# Designing a minibinder against TsaB

How does a small protein cover a hydrophobic surface while accommodating the charges around it? That was the problem posed by this largely helical site on TsaB, the dimerization subunit of the tRNA threonylcarbamoyltransferase complex from a Trueperaceae bacterium.

Target sequence: MTSDPSPWYLGLDTATPWLALALWSPAGADGATDVVHRHAIDLGRDLAGALMGELDAFVRAHDVAPEALRAIGVGVGPGSFTGIRIGIAAALGLGRGLGVAVAGAGTLEALALAGLDDGEVGWSAIDARRGAVYAGRFRRIGDDIDVLEEGRRRPRAEVPPGARLVEGIAPDAFHAARAARAGAPLLPRYG

The 65-residue starting binder: DSLEEELVIIGRNASKTRLGRKMWEAFKKEAESEGGGDDDDDDTDKKTIKAFAKEILDELINNFL

Predicted starting complex, target first:
């Protein structure tokens, strides 16, 4: 009697000052439970120097063999131009090395997943300097994020005062892990 | 400039981890085949990092820059 090892999907997002990571093994048809691990570290400017070590430690901490990874999802922004590229580069390198696909996931949606409750509508925003934000408006339904107003660079004043606003926290890299399983295309969203 | 330097850092650090070794080994093979490289040459790490940075930078430029 042989069973295949559980599949794992890796998510990462580096478009904010956070290194956001997730590992996901979806529930199986034979009753295996859905397992999600999340980790986020505020690395600031040392992203390239710390990324591979932190990612390896995260994967090892959860006893996931590299060969069990089926796909990788990566945040494509908007956000830090340099951070987005570093994250995509690491994901592409790992995808090549593991022989798995790399999928893209929107960073504002990952923020919505981190901050909105199930059924909630709100804005996600990332500071874009000079009185502007990268911001969009979303609805959370379970783990799905519906886009109500597309993310774009806009004056901060366009976000209504008193609106539900997700800003200043780590994005939830589980959003990228879900994109990995879904096979979403890798397309940048710089803003 | 800065992106290429960041890619070199990622490639170098990849060889030092279990997960990143999978990435490093793929680019090591490419470096050896592309340059007709000397398998006994301890400069293989430099060639591997260069292959990683070149291939990934080209992909980013073609699709994201």
């Amino acid at each position: 009697m042989t069973s295949d090892p559980s599949p794992w999907y890796l998510g990462l997002d580096t478009a904010t000052p956070w290194l956001a990571l997730a590992l996901w093994s979806p529930a199986g048809a034979d009753g295996a439970t859905d397992v999600v691990h999340r980790h986020a570290i505020d690395l600031g400017r040392d992203l390239a120097g710390a990324l591979m070590g932190e990612l390896d430690a995260f994967v090892r901490a959860h006893d996931v063999a590299p060969e069990a990874l089926r796909a990788i999802g990566v945040g494509v922004g908007p956000g830090s131009f340099t951070g987005i590229r570093i994250g995509i580069a690491a994901a592409l390198g790992l995808g090549r090395g593991l022989g798995v696909a790399v999928a893209g996931a929107g960073t504002l949606e990952a923020l919505a997943l981190a901050g909105l409750d199930d059924g909630e509508v709100g804005w996600s925003a990332i500071d874009a300097r000079r009185g502007a934000v990268y911001a969009g408006r979303f609805r959370r339904i379970g783990d799905d994020i519906d886009v109500l107003e597309e993310g774009r660079r806009r004056p901060r004043a366009e976000v209504p005062p008193g609106a539900r606003l997700v800003e200043g926290i780590a994005p939830d890299a589980f959003h990228a892990a879900r994109a990995a399983r879904a096979g979403a295309p890798l397309l940048p969203r710089y803003g | 400039d800065s992106l290429e330097e960041e890619l070199v850092i990622i490639g170098r650090n990849a060889s030092k981890t279990r997960l990143g070794r999978k990435m490093w080994e793929a680019f090591k093979k490419e470096a050896e085949s592309e340059g007709g490289g000397d398998d006994d040459d301890d400069d293989t790490d430099k060639k591997t990092i260069k292959a990683f940075a070149k291939e990934i930078l080209d992909e980013l430029i073609n699709n994201f820059l």

Nothing here was measured; all structures and binding outcomes were computational predictions. A script made replacements in the binder, each time starting from the best design so far, which we will call the baseline.

1. We began with I10Q/M23E. Binder Ile10, in helix 1, lay against target Ala48, Met52 and Ile86, while Met23, in helix 2, covered target Gly93 and Leu94. The variant was predicted to bind far more weakly and could not be placed reliably. Burying polar groups on these nonpolar patches was probably costly.

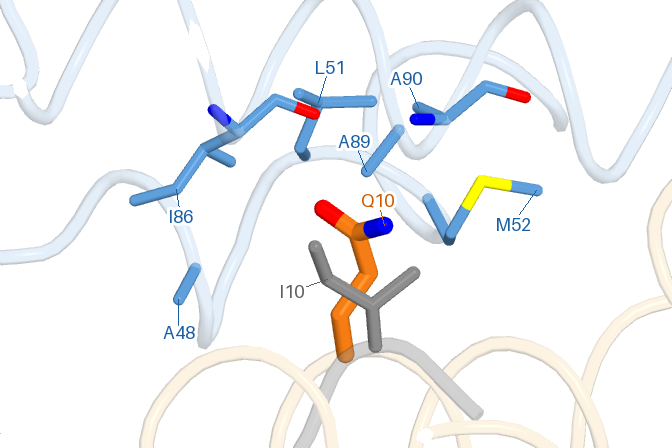
I10Q near target Ala48, Met52 and Ile86, with the old side chain gray, the new one orange and target residues blue. In every panel, a dashed line is a polar contact in that particular model; the text counts only contacts that most of the models share.

2. Next came E6N/L19A/A26G/I56R. On the target, the old glutamate touched Ala48 and Ile86; the leucine, Leu55, Asp56, Pro66 and Leu94; the alanine, Arg96; and the isoleucine, Ala89 and Leu92. Predicted binding was much weaker. Binder Ala19 and Gly26 only grazed the surface, Arg56 found no lasting partner, and the binder shifted. Lost hydrophobic packing seemed the likeliest cause.

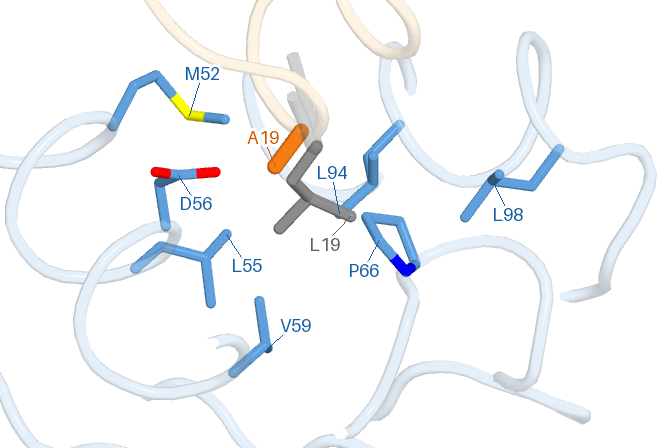
L19A among target Leu55, Asp56, Pro66 and Leu94.

3. I9L/M23T changed an isoleucine on target Ala48 and the methionine over target Gly93 and Leu94. This pair was predicted to bind more weakly. Binder Leu9 added target Gly49, while Thr23 hydrogen-bonded to the target's Gly93 backbone but no longer reached Leu94. That bond may not have repaid the loss of methionine's long nonpolar chain.

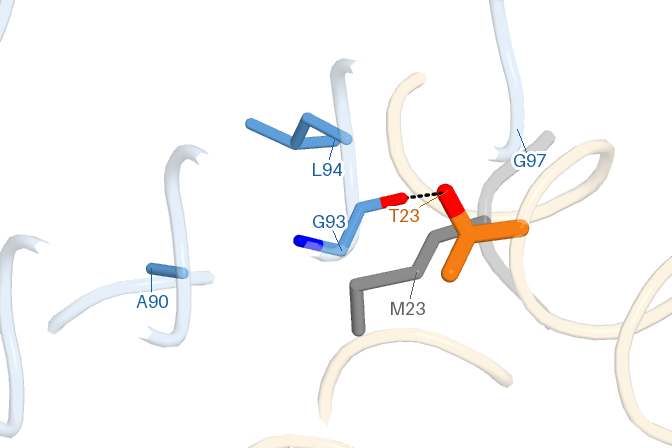
M23T beside target Gly93 and Leu94.

4. In F27V/E55A/I56L/F64Y, binder Phe27 and, faintly, Glu55 had touched target Arg96, Ile56 had met target Ala89 and Leu92, and the tail's Phe64 had lain along target Leu186 to Pro188. The variant was predicted to bind far more weakly. Val27 and Ala55 disengaged, Leu56 traded target Ala89 for Gly93, and Tyr64 lacked the earlier backbone hydrogen bond to target Tyr190. Uncovering Arg96 may have contributed.

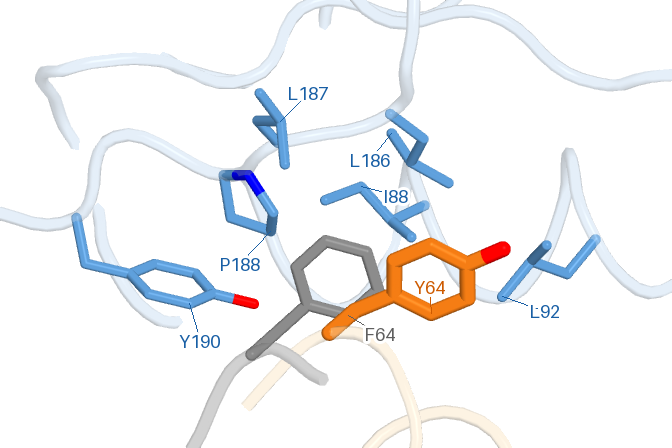
F64Y near target Leu92, Leu186, Pro188 and Tyr190.

5. L7F/N13D altered helix 1, where Leu7 brushed target Ala89 and Asn13 hydrogen-bonded to the backbone of target Gly49. Binding was predicted to weaken. Phe7 settled against target Arg85 and Ala89, but Asp13 lost the bond and rested on target Met52. Aspartate lacks asparagine's donor group, which could explain the loss.

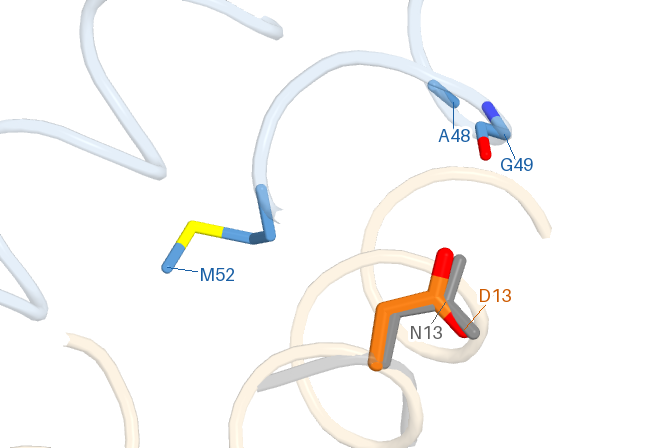
N13D beside target Ala48, Gly49 and Met52.

6. L7I/F64Y revisited the leucine near target Ala89 and the phenylalanine on the target's Leu186 loop. Predicted binding was about the same. Binder Ile7 packed against Ala89, and Tyr64 kept its backbone bond to target Tyr190. This suggested that the tyrosine alone had not caused the drop in variant 4. Neither replacement was kept.

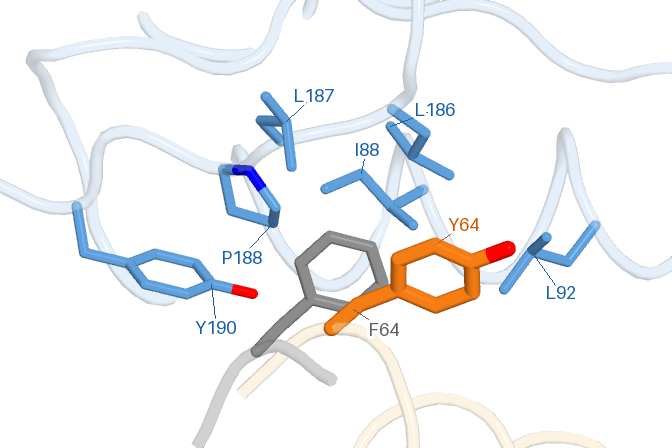
F64Y with target Leu92, Leu186, Pro188 and Tyr190.

7. E6D/L19V/F52M/E55K involved the glutamate on target Ala48 and Ile86, the leucine between target Leu55 and Leu94, and helix 3 residues skimming target Ala89, Gly93 and Arg96. The variant was predicted to bind about as tightly, and the baseline stayed. Binder Asp6 kept its partners, Val19 lost only target Leu94, Met52 disengaged, and Lys55 approached the like-charged Arg96. New packing elsewhere perhaps compensated.

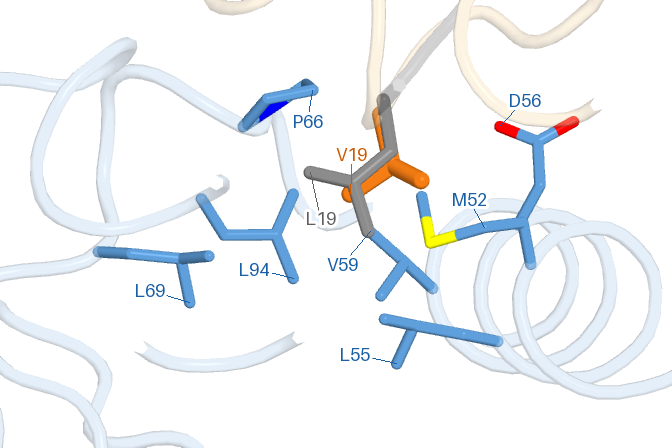
L19V among target Leu55, Asp56, Pro66 and Leu94.

8. L3Y/I10Y/T17V/L19T replaced residues resting, respectively, on target Arg85, the Met52 patch, Asp56 and the Leu55 patch. The prediction was for much weaker binding, with no trustworthy arrangement of the complex. Crowding by binder Tyr10 and burial of the Thr19 hydroxyl were plausible causes, though there were no contacts to check.

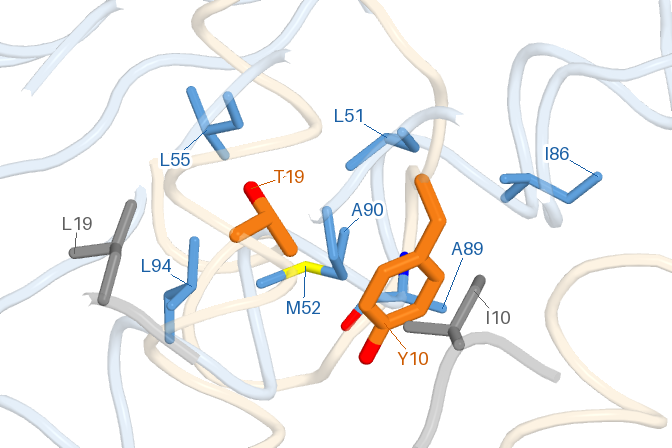
L19T and I10Y laid onto the earlier design's pose, near target Met52, Leu55, Ile86 and Leu94.

9. K22Y/F27Y changed helix 2, where Lys22 lay on target Pro66 and Leu98 and formed a salt bridge with Glu67, and Phe27 leaned on target Arg96. The variant was predicted to bind more tightly and became the baseline. Tyr22 packed against all three of the lysine's partners and hydrogen-bonded to Glu67, while Tyr27 stayed on Arg96. A ring with a polar tip probably suited this mixed surface, although neither replacement was tested alone.

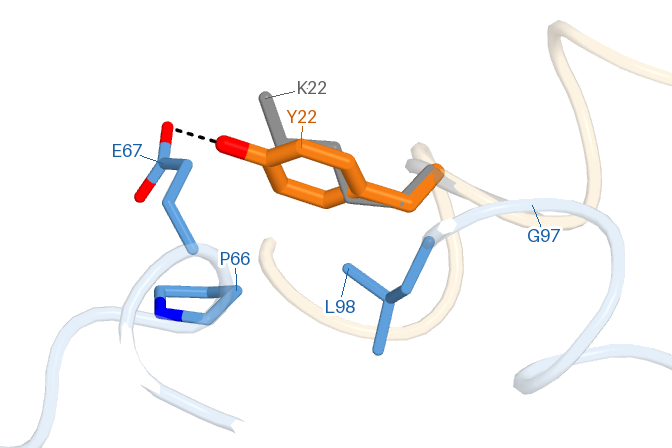
K22Y beside target Pro66, Glu67 and Leu98.

10. Y22H/L65F replaced that new tyrosine at target Glu67 and the terminal leucine, which just reached target Arg85. It was predicted to bind more weakly. Binder His22 kept the packing but lost the hydrogen bond, while Phe65 engaged target Phe81 and Arg85. The missing bond may have outweighed the added contact.

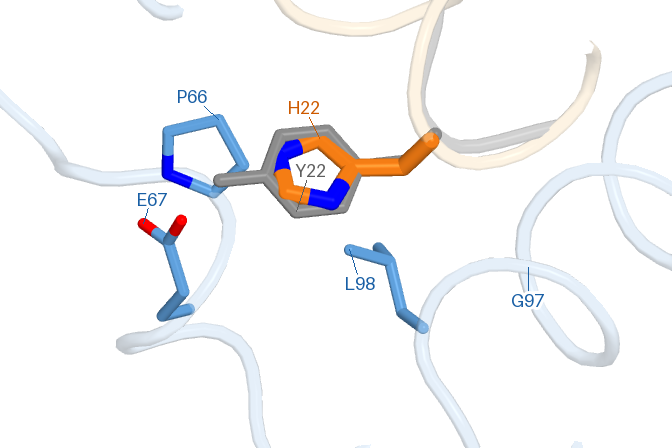
Y22H beside target Pro66, Glu67 and Leu98.

11. With N13E/F64V, we changed the asparagine bonded to target Gly49 and the phenylalanine on target Ile88 and the Leu186 loop. Weaker binding was predicted. Binder Glu13 touched Gly49 without bonding, and Val64 made no lasting contact. Either loss could have mattered, and the first echoed variant 5.

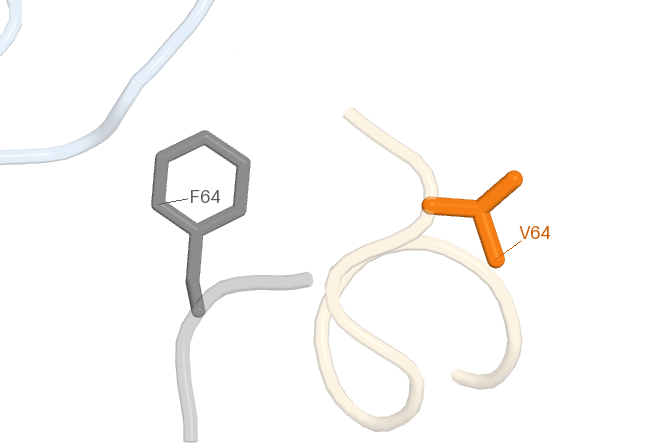
F64V, with the old binder laid onto the new pose and no target residue close enough to draw.

12. Before R18V/E55Y, binder Arg18 touched target Pro66 near the like-charged Arg60, and Glu55 now formed a salt bridge with target Arg96. This variant was predicted to bind more weakly. Val18 kept a backbone bond to target Asp56 and packed on Arg60, while Tyr55 lay on target Leu92 and Arg96. Giving up the salt bridge was one possible cost.

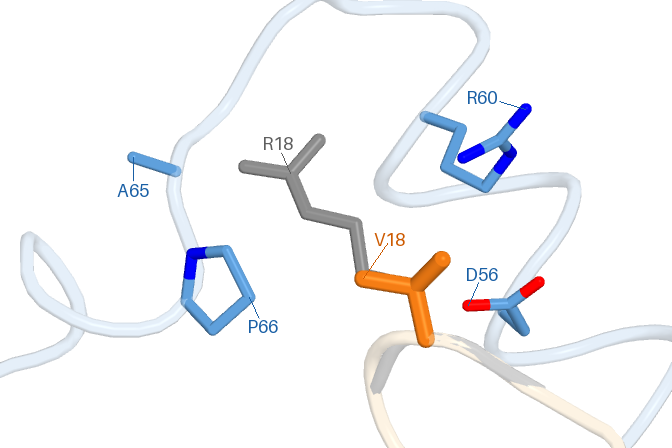
R18V near target Asp56, Arg60 and Pro66.

13. E6K/R18Y/I56K/F64H spanned the interface, changing residues on target Ile86, Pro66, Leu92 and the Leu186 loop, respectively. Predicted binding weakened sharply. Binder Lys6 and Tyr18 retained their packing, but Lys56 lost Leu92 and His64 scarcely reached target Pro188. A charge on the hydrophobic face of helix 3 was a likely contributor.

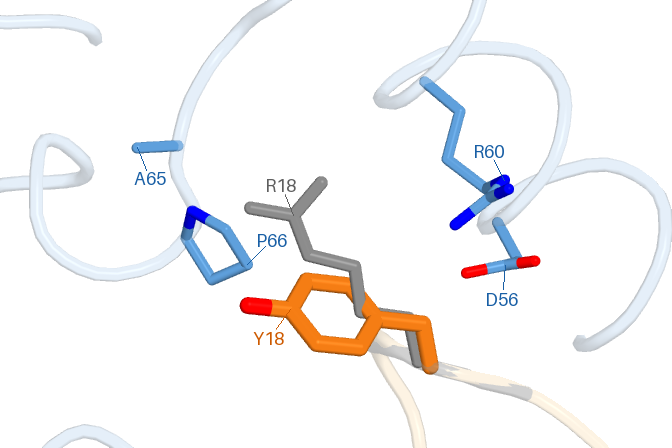
R18Y near target Asp56, Arg60 and Pro66.

14. For A14F/M23N/A26W/I56Q, the old target partners were, in order, Met52; Gly93 and Leu94; Arg96 and Gly97, faintly; and Ala89 and Leu92. The variant was predicted to bind far more weakly. Binder Phe14 and Trp26 gained packing and Asn23 bonded to Gly93, but Gln56 lost Leu92. Binder Ile10 and Tyr27 also lost target Met52 and Arg96, respectively, suggesting that the large rings displaced their neighbours.

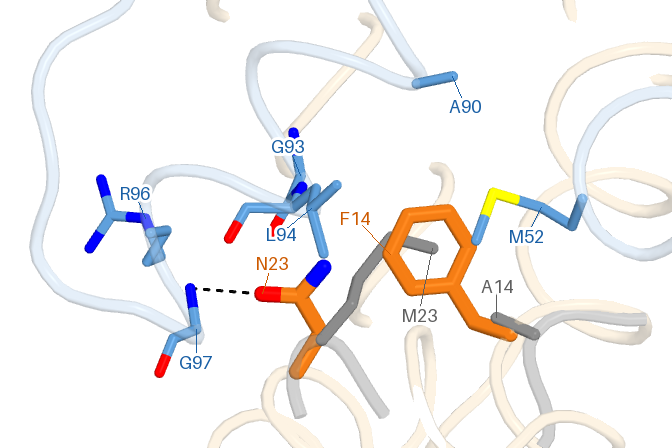
M23N and A14F near target Met52, Gly93 and Leu94.

15. R18V/F64N changed the arginine beside target Arg60 and the phenylalanine on target Ile88 and Leu186. Predicted binding was essentially unchanged, so the baseline stood. Binder Val18 again packed on Arg60, and Asn64 nearly left the surface. However, binder Leu65 took over Ile88 and Leu186, apparently standing in for the missing ring.

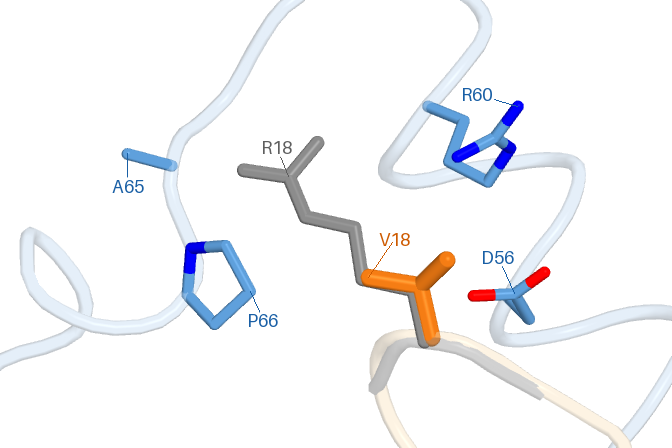
R18V with target Asp56, Arg60 and Pro66.

16. L19V/F52L paired the leucine on target Leu55 and Leu94 with the phenylalanine grazing target Ala89 and Gly93. It was predicted to bind much more weakly. Binder Val19 kept its partners, Leu52 disengaged, and Ile56 lost target Leu92. These modest changes did not explain so large a drop, especially as variant 7 had tolerated Val19.

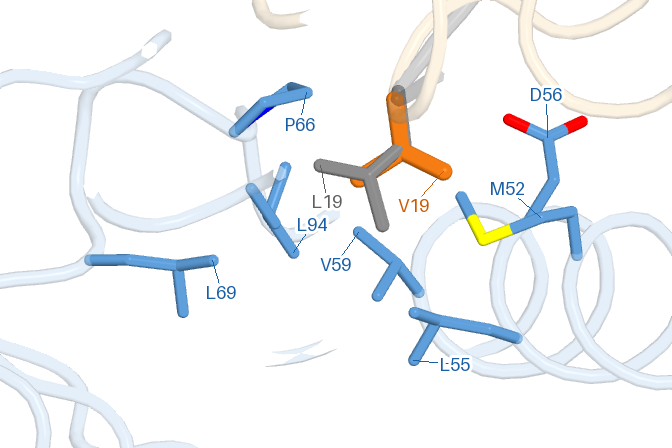
L19V surrounded by target Leu55, Asp56, Pro66 and Leu94.

17. Y22N/L60Q replaced the tyrosine on target Pro66, Glu67 and Leu98 and a helix 3 leucine on target Arg85 and Ile88. Far weaker binding was predicted. Binder Asn22 touched only target Gly97, and Gln60 had no stable partner. The amides probably could not supply the nonpolar surface that had been removed.

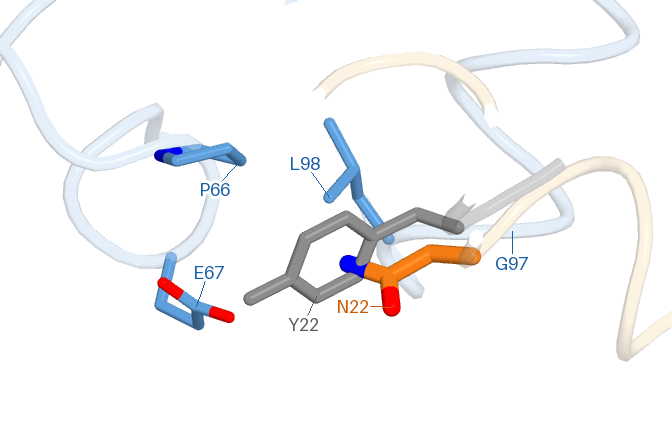
Y22N near target Pro66, Glu67, Gly97 and Leu98.

18. L3I/E6N/A14S/I61L changed the leucine on target Arg85, the glutamate on target Ala48 and Ile86, the alanine on target Met52, and an isoleucine without a steady partner. The variant was predicted to bind more tightly and became the baseline. Binder Ile3 and Asn6 kept their contacts, Ser14 only brushed Met52, and Leu61 remained unengaged. Binder Phe52 gained packing on target Gly93, and Phe64 on target Val76, so the benefit may have been indirect.

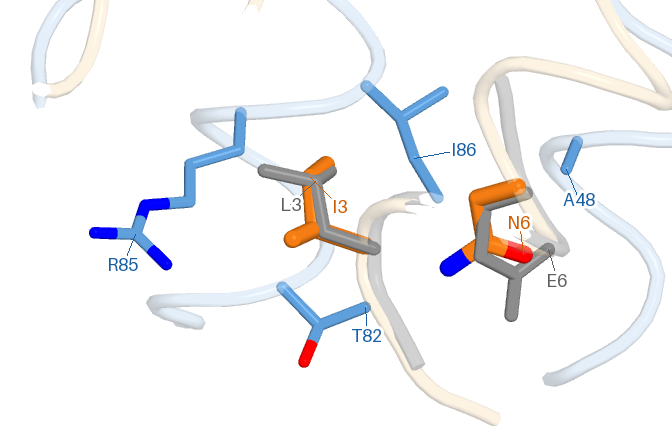
E6N and L3I near target Ala48, Arg85 and Ile86.

The best design was variant 18, carrying L3I/E6N/A14S/K22Y/F27Y/I61L. It was predicted to bind far more tightly than the starting binder.

Final sequence: DSIEENLVIIGRNSSKTRLGRYMWEAYKKEAESEGGGDDDDDDTDKKTIKAFAKEILDELLNNFL

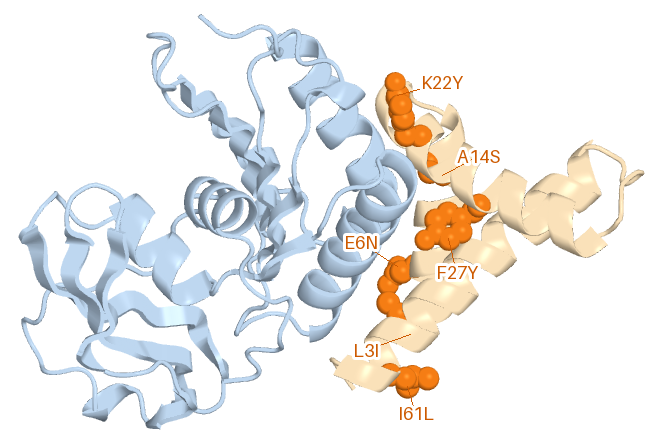
The final complex, with the target pale blue, the binder pale orange and side chains that differ from the start as orange spheres.

So what did this target want? Because replacements always came in groups, the lessons for single positions remained inferences. The predictions favored a hydrophobic centre: binder Ile10 on target Met52 and Ile86, Leu19 and Met23 around target Leu94, and Ile56 on target Ala89 and Leu92, supported by binder Phe52 and Leu60. They also favored a hydrophobic or aromatic tail residue on target Leu186, usually binder Phe64.

At the rim, the predictions favored a neutral Asn13 bonded to target Gly49, Tyr22 combining packing with a bond to target Glu67, and an aromatic residue at position 27 against target Arg96, with binder Glu30 and Glu55 supplying salt bridges. Binder positions 6 and 18 appeared more permissive. The predictions argued against charged or polar groups in the centre, acids at position 13, small side chains at positions 22 and 27, and bulky rings that gained contacts at their neighbours' expense.